The target is an archaeal GYD domain-containing protein: MLFVSTIRAMPGKFDETVRMLKHSKIPDGVEIKEFLGLFGKPDAVVVFDARSESLAAEFVSQFGSVAEVSTALAIPVKELKWTR

The starting design was a 93-residue minibinder: NPDLLRVLDAENRVMAFLKDLPPRYVGQLKRYVARSIRELRRFLRELRRRGDAGSPATQEAIREARRVIRKFETILRMLRGGMSMEEVYRRVQ

Predicted starting complex, target first:
């Protein structure tokens, strides 16, 4: 399953968030596709495969003490069908 | 004071980039600082229009927004002039 998470450091936590992003722990069954630091909002974006929502939650929860994290299931835009 | 925290957080992000960003990304930093100035100027205008603009908390956020805008303008001018991020950081911290 493909996921996209956005990560935005809590106020005063930017440096700590960056350290955790750089040294993030990747659970077995999670594969990182892209992991980008942004010059804008949010502070980082990660695109990853996980075997389950539970593994996705395990991966992203490590940032929860320093950052606001939003995670969504995703599909490539080419898989969206426009039928009009 | 959430307005003050927003201003100080913007400052902290620019300072972190000055300190830790590899030199090859200076172009992206200049663009980010320029955007941050525009966003802070917009926020400053919003603060001045609010019903609580006269409150001590909002006035503190206004003063800090003006300070941080001036700091970012100085940073951007130095970077556009070719000063290294390391030297800029040392001068403006």
């Amino acid at each position: 399953m493909l996921f996209v998470s956005t990560i935005r450091a809590m106020p005063g936590k930017f440096d700590e968030t960056v350290r955790m992003l750089k040294h993030s722990k990747i659970p077995d069954g999670v594969e990182i596709k892209e992991f980008l630091g942004l010059f804008g909002k949010p502070d980082a974006v990660v695109v990853f495969d996980a075997r389950s929502e539970s593994l996705a939650a395990e991966f992203v929860s490590q940032f929860g003490s320093v950052a606001e994290v939003s995670t969504a299931l995703a599909i490539p835009v080419k898989e969206l069908k426009w039928t009009r | 004071n959430p307005d003050l925290l927003r201003v100080l957080d913007a400052e902290n992000r620019v300072m972190a980039f000055l300190k830790d960003l590899p030199p090859r990304y200076v172009g992206q930093l200049k663009r980010y600082v320029a955007r941050s100035i525009r966003e802070l100027r917009r926020f400053l205008r919003e603060l001045r229009r609010r019903g609580d603009a006269g409150s001590p908390a909002t006035q503190e956020a206004i003063r800090e927004a003006r300070r941080v805008i001036r700091k970012f303008e100085t940073i951007l001018r130095m970077l556009r002039g070719g000063m290294s991020m390391e030297e800029v950081y040392r001068r403006v911290q």

The site on the target combines two phenylalanines, F14 in a helix and F39 in a loop, with the acidic residues D15 and D43. From the binder's first helix, R13, A16 and F17 rested against target F14, and R13 also formed a salt bridge with target D43. The binder's F17, L21, Q28 and Y32 gathered around target F39.

All structures and binding outcomes here are computational predictions, and none has been measured.

## Trial 1: R13->Y and Y25->G

Together, R13->Y and Y25->G were a large predicted setback. Besides pairing with target D43, binder R13 had hydrogen-bonded to the backbone of target A9, while Y25, in the binder's loop, only grazed target F39. The variant could not be placed reliably on the target. Losing the well-connected arginine seems the likelier cause.

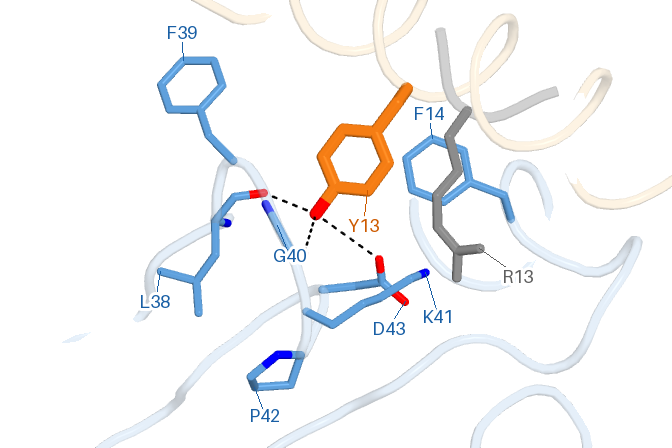
R13->Y near target F14, F39 and D43, with the old side chain gray, the new one orange and target residues blue. These views use one predicted model apiece and draw its polar contacts as dashes; the text follows the consensus of the predictions, so the two can differ.

## Trial 2: N12->H and R13->Y

N12->H with R13->Y was predicted to give a much looser binder than the start. Binder N12 had only brushed target F14 and D15, so it had little to lose. Again no dependable complex emerged, and suspicion falls on the shared tyrosine, which has no positive charge to offer target D43.

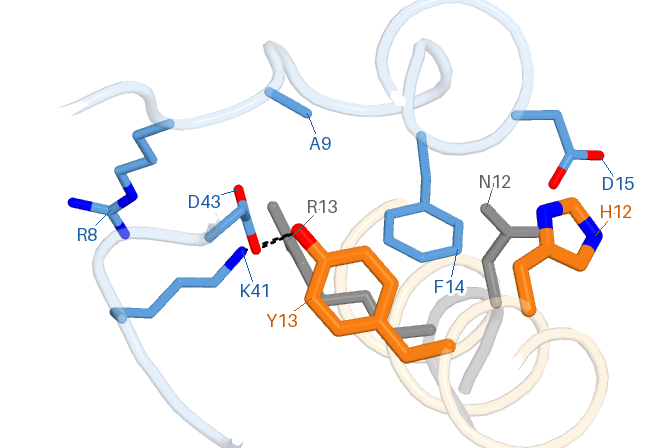
R13->Y and N12->H beside target A9, F14, D15 and D43.

## Trial 3: N12->Q and D20->E

Next came N12->Q and D20->E, which enhanced predicted binding. Each lengthened a first-helix side chain by one carbon. Binder Q12 settled against G12 in a target loop, while E20 made no consistent contact, ending the close approach of binder D20 to target D15. Better packing, less repulsion or both may have helped. This became the working design.

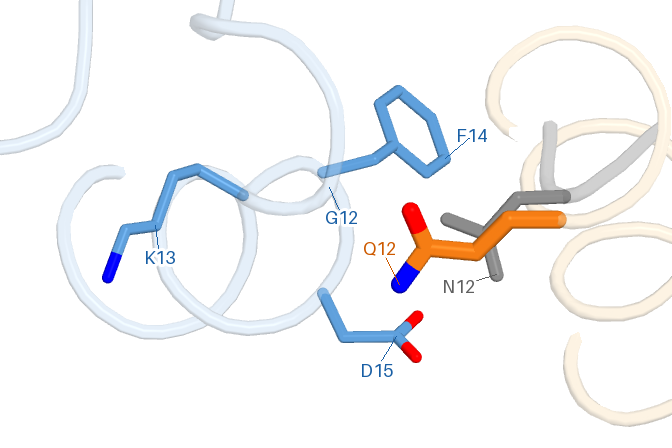
N12->Q alongside target G12, K13, F14 and D15.

## Trial 4: Q12->N and Y32->L

Computed binding strength with Q12->N and Y32->L was far below that of the working design. Binder Q12 had leaned on target G12, and Y32, in the second helix, on target F39. The variant had no convincing bound arrangement. Since the start had docked with N12, losing the aromatic ring at position 32 probably mattered.

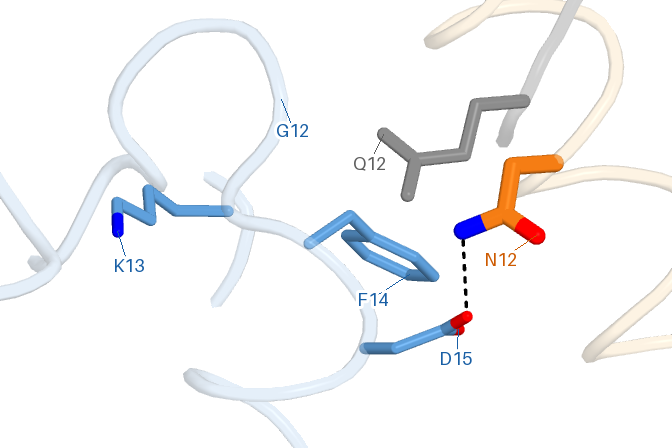
Q12->N with target residues G12 through D15.

## Trial 5: Q12->D and Q28->V

Q12->D and Q28->V hurt predicted binding. In the binder's second helix, V28 still met target F39, but D12 only skimmed target G12 and F14. Binder R13 also lost its hydrogen bond to the backbone of target A9. Aspartate may be too short to fill glutamine's place.

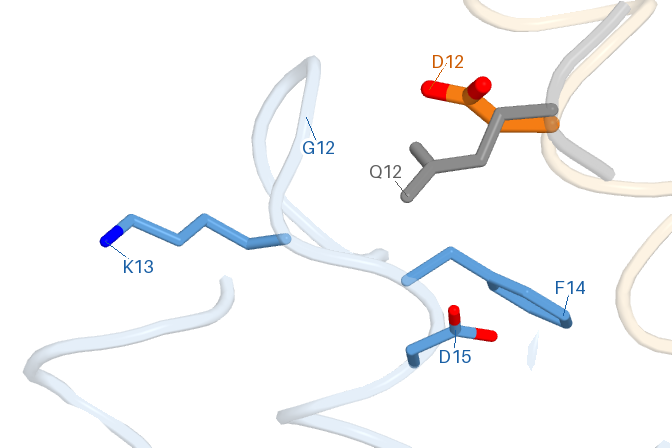
Q12->D near target G12, F14 and D15.

## Trial 6: Q12->V and R13->H

The prediction for Q12->V and R13->H was a major setback. The old residues had engaged target G12, A9, F14 and D43, and the new ones yielded no trustworthy placement. Valine has less reach than glutamine, and histidine, shorter than arginine and mostly neutral, is probably a poor partner for target D43.

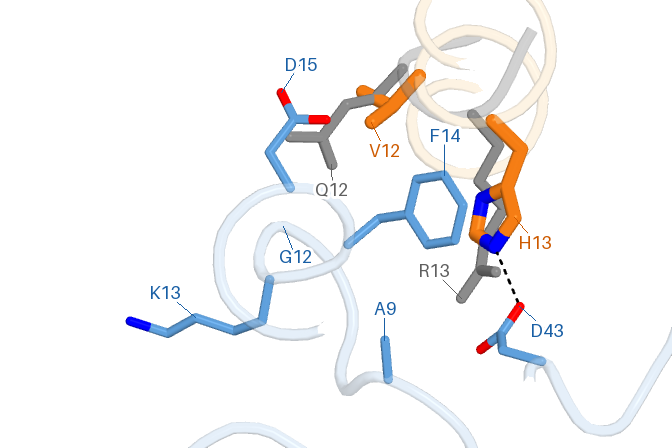
R13->H and Q12->V among target A9, G12, F14 and D43.

## Trial 7: Q12->N and Q28->L

Q12->N and Q28->L made the modelled binder looser. Binder L28 kept the contact with target F39, while N12 traded packing against target G12 for a glancing touch on target F14 and D15. The same asparagine featured in the steeper fall of trial 4, which suggests that leucine is better tolerated at position 28 than at 32.

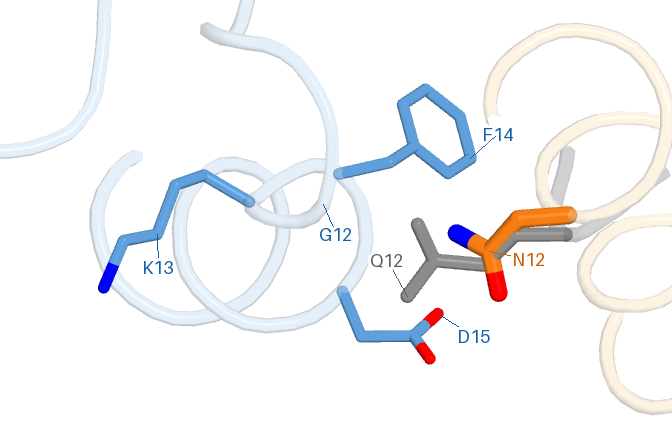
Q12->N facing target G12, K13, F14 and D15.

## Trial 8: K19->R and Q28->P

This trial combined K19->R with Q28->P, and predicted binding improved. Binder K19 had lacked a regular partner, but arginine, with its broad charged tip, formed a salt bridge to target D15. Binder P28 stayed against target F39, and binder Y25 now packed there too. Proline's rigidity may have helped position the nearby loop, though its share cannot be separated from arginine's. Both substitutions were carried forward.

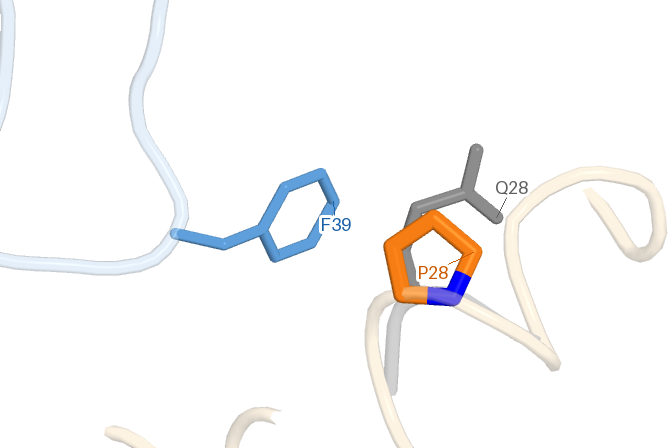
Q28->P next to target F39.

## Trial 9: R24->D and P28->K

With R24->D and P28->K, expected binding strength fell below that of the new working design. Binder loop position 24 had no lasting target contact before or after, and K28 still lay against target F39. Binder Q12 even gained contact with target D15, and binder R35 a hydrogen bond to the backbone of target F39. The contacts do not explain this decline.

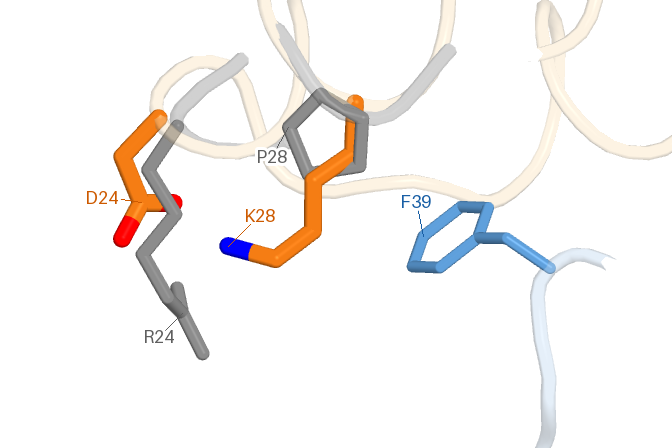
P28->K and R24->D shown with target F39.

## Trial 10: A16->V and F72->L

A16->V and F72->L helped predicted binding greatly. Binder A16 had reached only target F14, whereas valine's two extra methyl groups spread the contact across F14, D15 and V18 of the target helix. Binder Q12 gained a hydrogen bond to the backbone of target F14, and binder E20 a salt bridge to target K22.

Position 72, in the binder's third helix, stayed out of the interface. Valine is thus the more plausible cause, although an indirect effect of leucine remains possible. Both joined the working design.

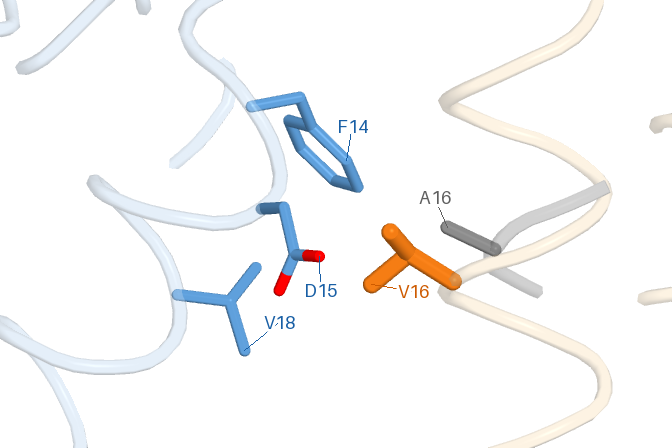
A16->V against target F14, D15 and V18.

## Trial 11: Q12->L and V16->L

Q12->L and V16->L amounted to a severe computed setback. Binder L12 hardly reached target G12 and lacked glutamine's hydrogen bonds to the target backbone. Binder L16 kept target F14 and D15 but lost V18. Binder F17 also left target F39, and binder E20 parted from target K22. Leucine may be too bulky at position 16 to let the helix sit closely.

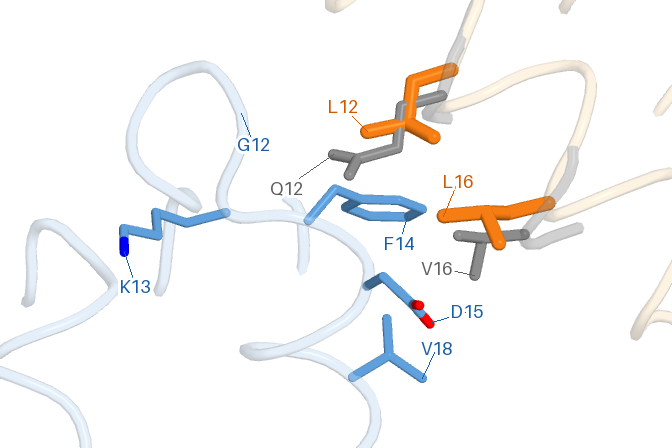
V16->L and Q12->L with target G12, F14, D15 and V18.

## Trial 12: L5->E and D9->N

L5->E and D9->N were predicted to loosen binding. Both positions, early in the binder's first helix, still touched target P11, and N9 preserved the hydrogen bond to the backbone of target G12. Binder E20 added a contact with target V18. No lost contact accounts for the result, though charged glutamate may suit a proline ring less well than leucine does.

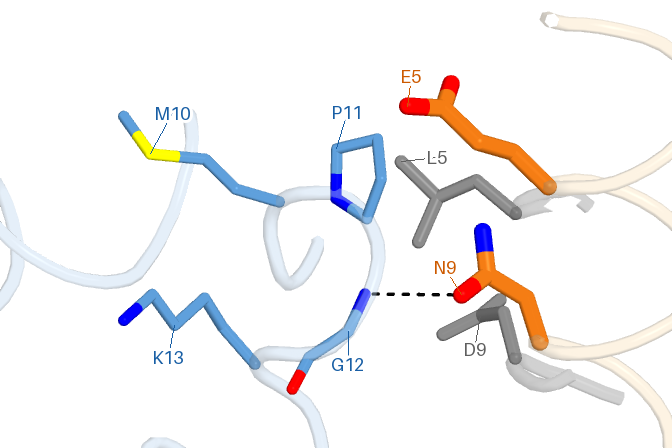
D9->N and L5->E beside target M10, P11, G12 and K13.

## Trial 13: R13->E and E20->Q

Here the substitutions were R13->E and E20->Q, and modelled binding diminished sharply. Binder R13 had paired with target D43, and binder E20 with target K22. Reversing one charge and erasing the other presumably undid both salt bridges, but the resulting complex was too uncertain to inspect.

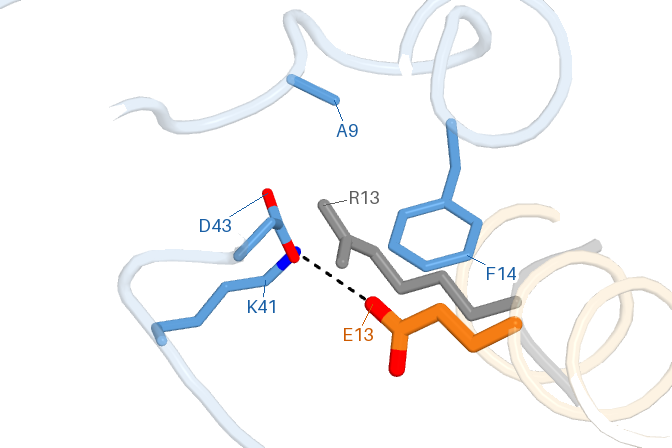
R13->E near target A9, F14, K41 and D43.

## Trial 14: Q12->F and Y32->W

Predicted affinity with Q12->F and Y32->W was much lower than for the working design. Binder W32 covered target G40 as well as F39, but F12 scarcely met target G12 and lost both backbone hydrogen bonds. Binder D9 also stopped packing against target P11. These losses point toward position 12, without clearing the tryptophan.

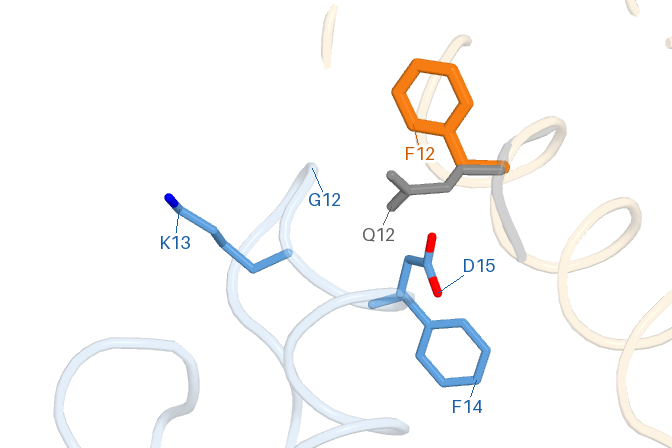
Q12->F beside target residues G12 through D15.

## Trial 15: R19->L and L21->A

Making R19->L and L21->A in the binder hurt computed binding. Leucine at position 19 gave up the salt bridge to target D15, and alanine in the loop no longer reached target F39. Binder E20 also ended up near the like-charged target D15. Lost charge pairing and lost hydrophobic cover could each have contributed.

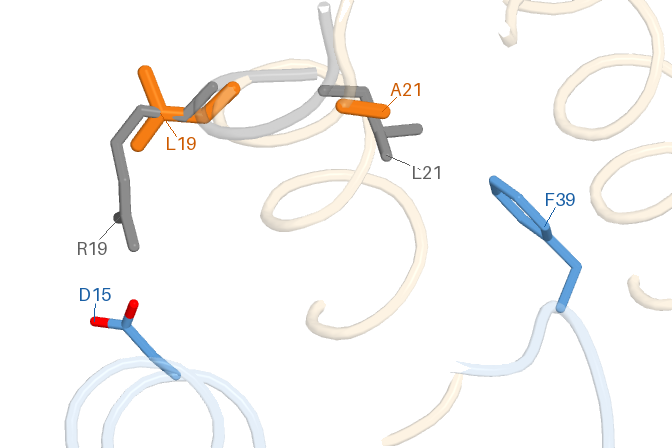
Binder R19->L and L21->A with target D15 and F39.

## Trial 16: L5->A and E20->Y

L5->A with E20->Y was a predicted step backward. Binder A5 lost leucine's contact with target P11. Binder Y20 hydrogen-bonded to target D15 and lay against target V18, but sacrificed the salt bridge to target K22. The new contacts apparently did not repay the losses.

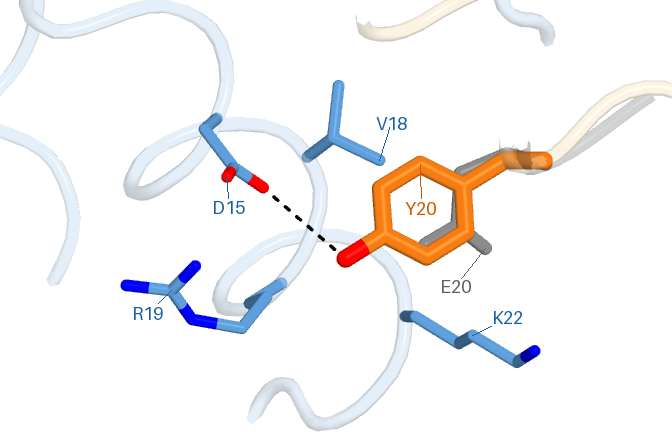
E20->Y among target D15, V18, R19 and K22.

## Trial 17: R13->E and L21->P

R13->E and L21->P gave a far looser binder in the prediction. Binder E13 stayed against target F14 and found a salt bridge with target K41, but sat near the negative target D43. Binder P21 lost hold of target F39, and binder Q12 lost its packing and hydrogen bonds along the target backbone. Charge repulsion and a stiffer loop may both have unsettled the first helix.

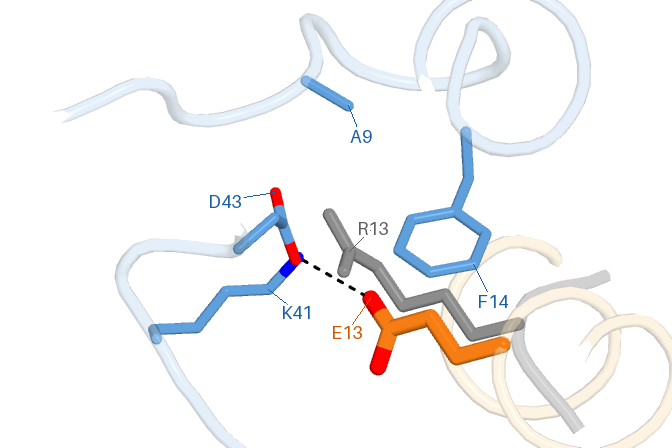
R13->E shown with target F14, K41 and D43.

## The resulting design

The best design came from trial 10 and was predicted to bind far better than the start, with a confidently modelled interface. It carried N12->Q, A16->V, K19->R, D20->E, Q28->P and F72->L.

Its sequence was: NPDLLRVLDAEQRVMVFLRELPPRYVGPLKRYVARSIRELRRFLRELRRRGDAGSPATQEAIREARRVIRKLETILRMLRGGMSMEEVYRRVQ

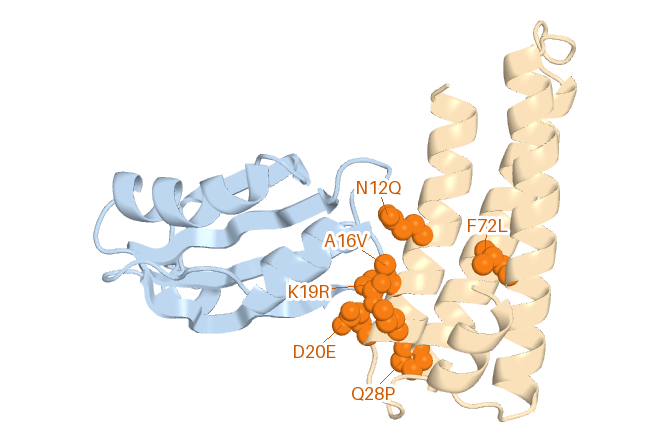
The whole final complex, with the target pale blue, the binder pale orange and side chains that differ from the start as orange spheres.

## What this target wants

Because substitutions came in pairs, preferences at single positions are inferences. Along the binder's first helix, the predictions favor arginine at 13, lying against target F14 and pairing with target D43. They favor glutamine at 12, long and polar enough to hydrogen-bond to the target backbone at G12 and F14, and a compact valine at 16 to meet the target helix. Binder R19 and E20 complement the charges of target D15 and K22, while binder L5 and D9 hold the target loop around P11.

Around target F39, the predictions favor a hydrophobic cradle of binder F17, L21, Y25, P28 and Y32, with binder R35 hydrogen-bonding to its backbone.

Above all, they argue against replacing binder R13 with a neutral or acidic residue. They also disfavor short or nonpolar side chains at 12, leucine's extra bulk at 16, removing the charges at 19 and 20, trimming the leucines at 5 and 21, and giving up the tyrosine at 32.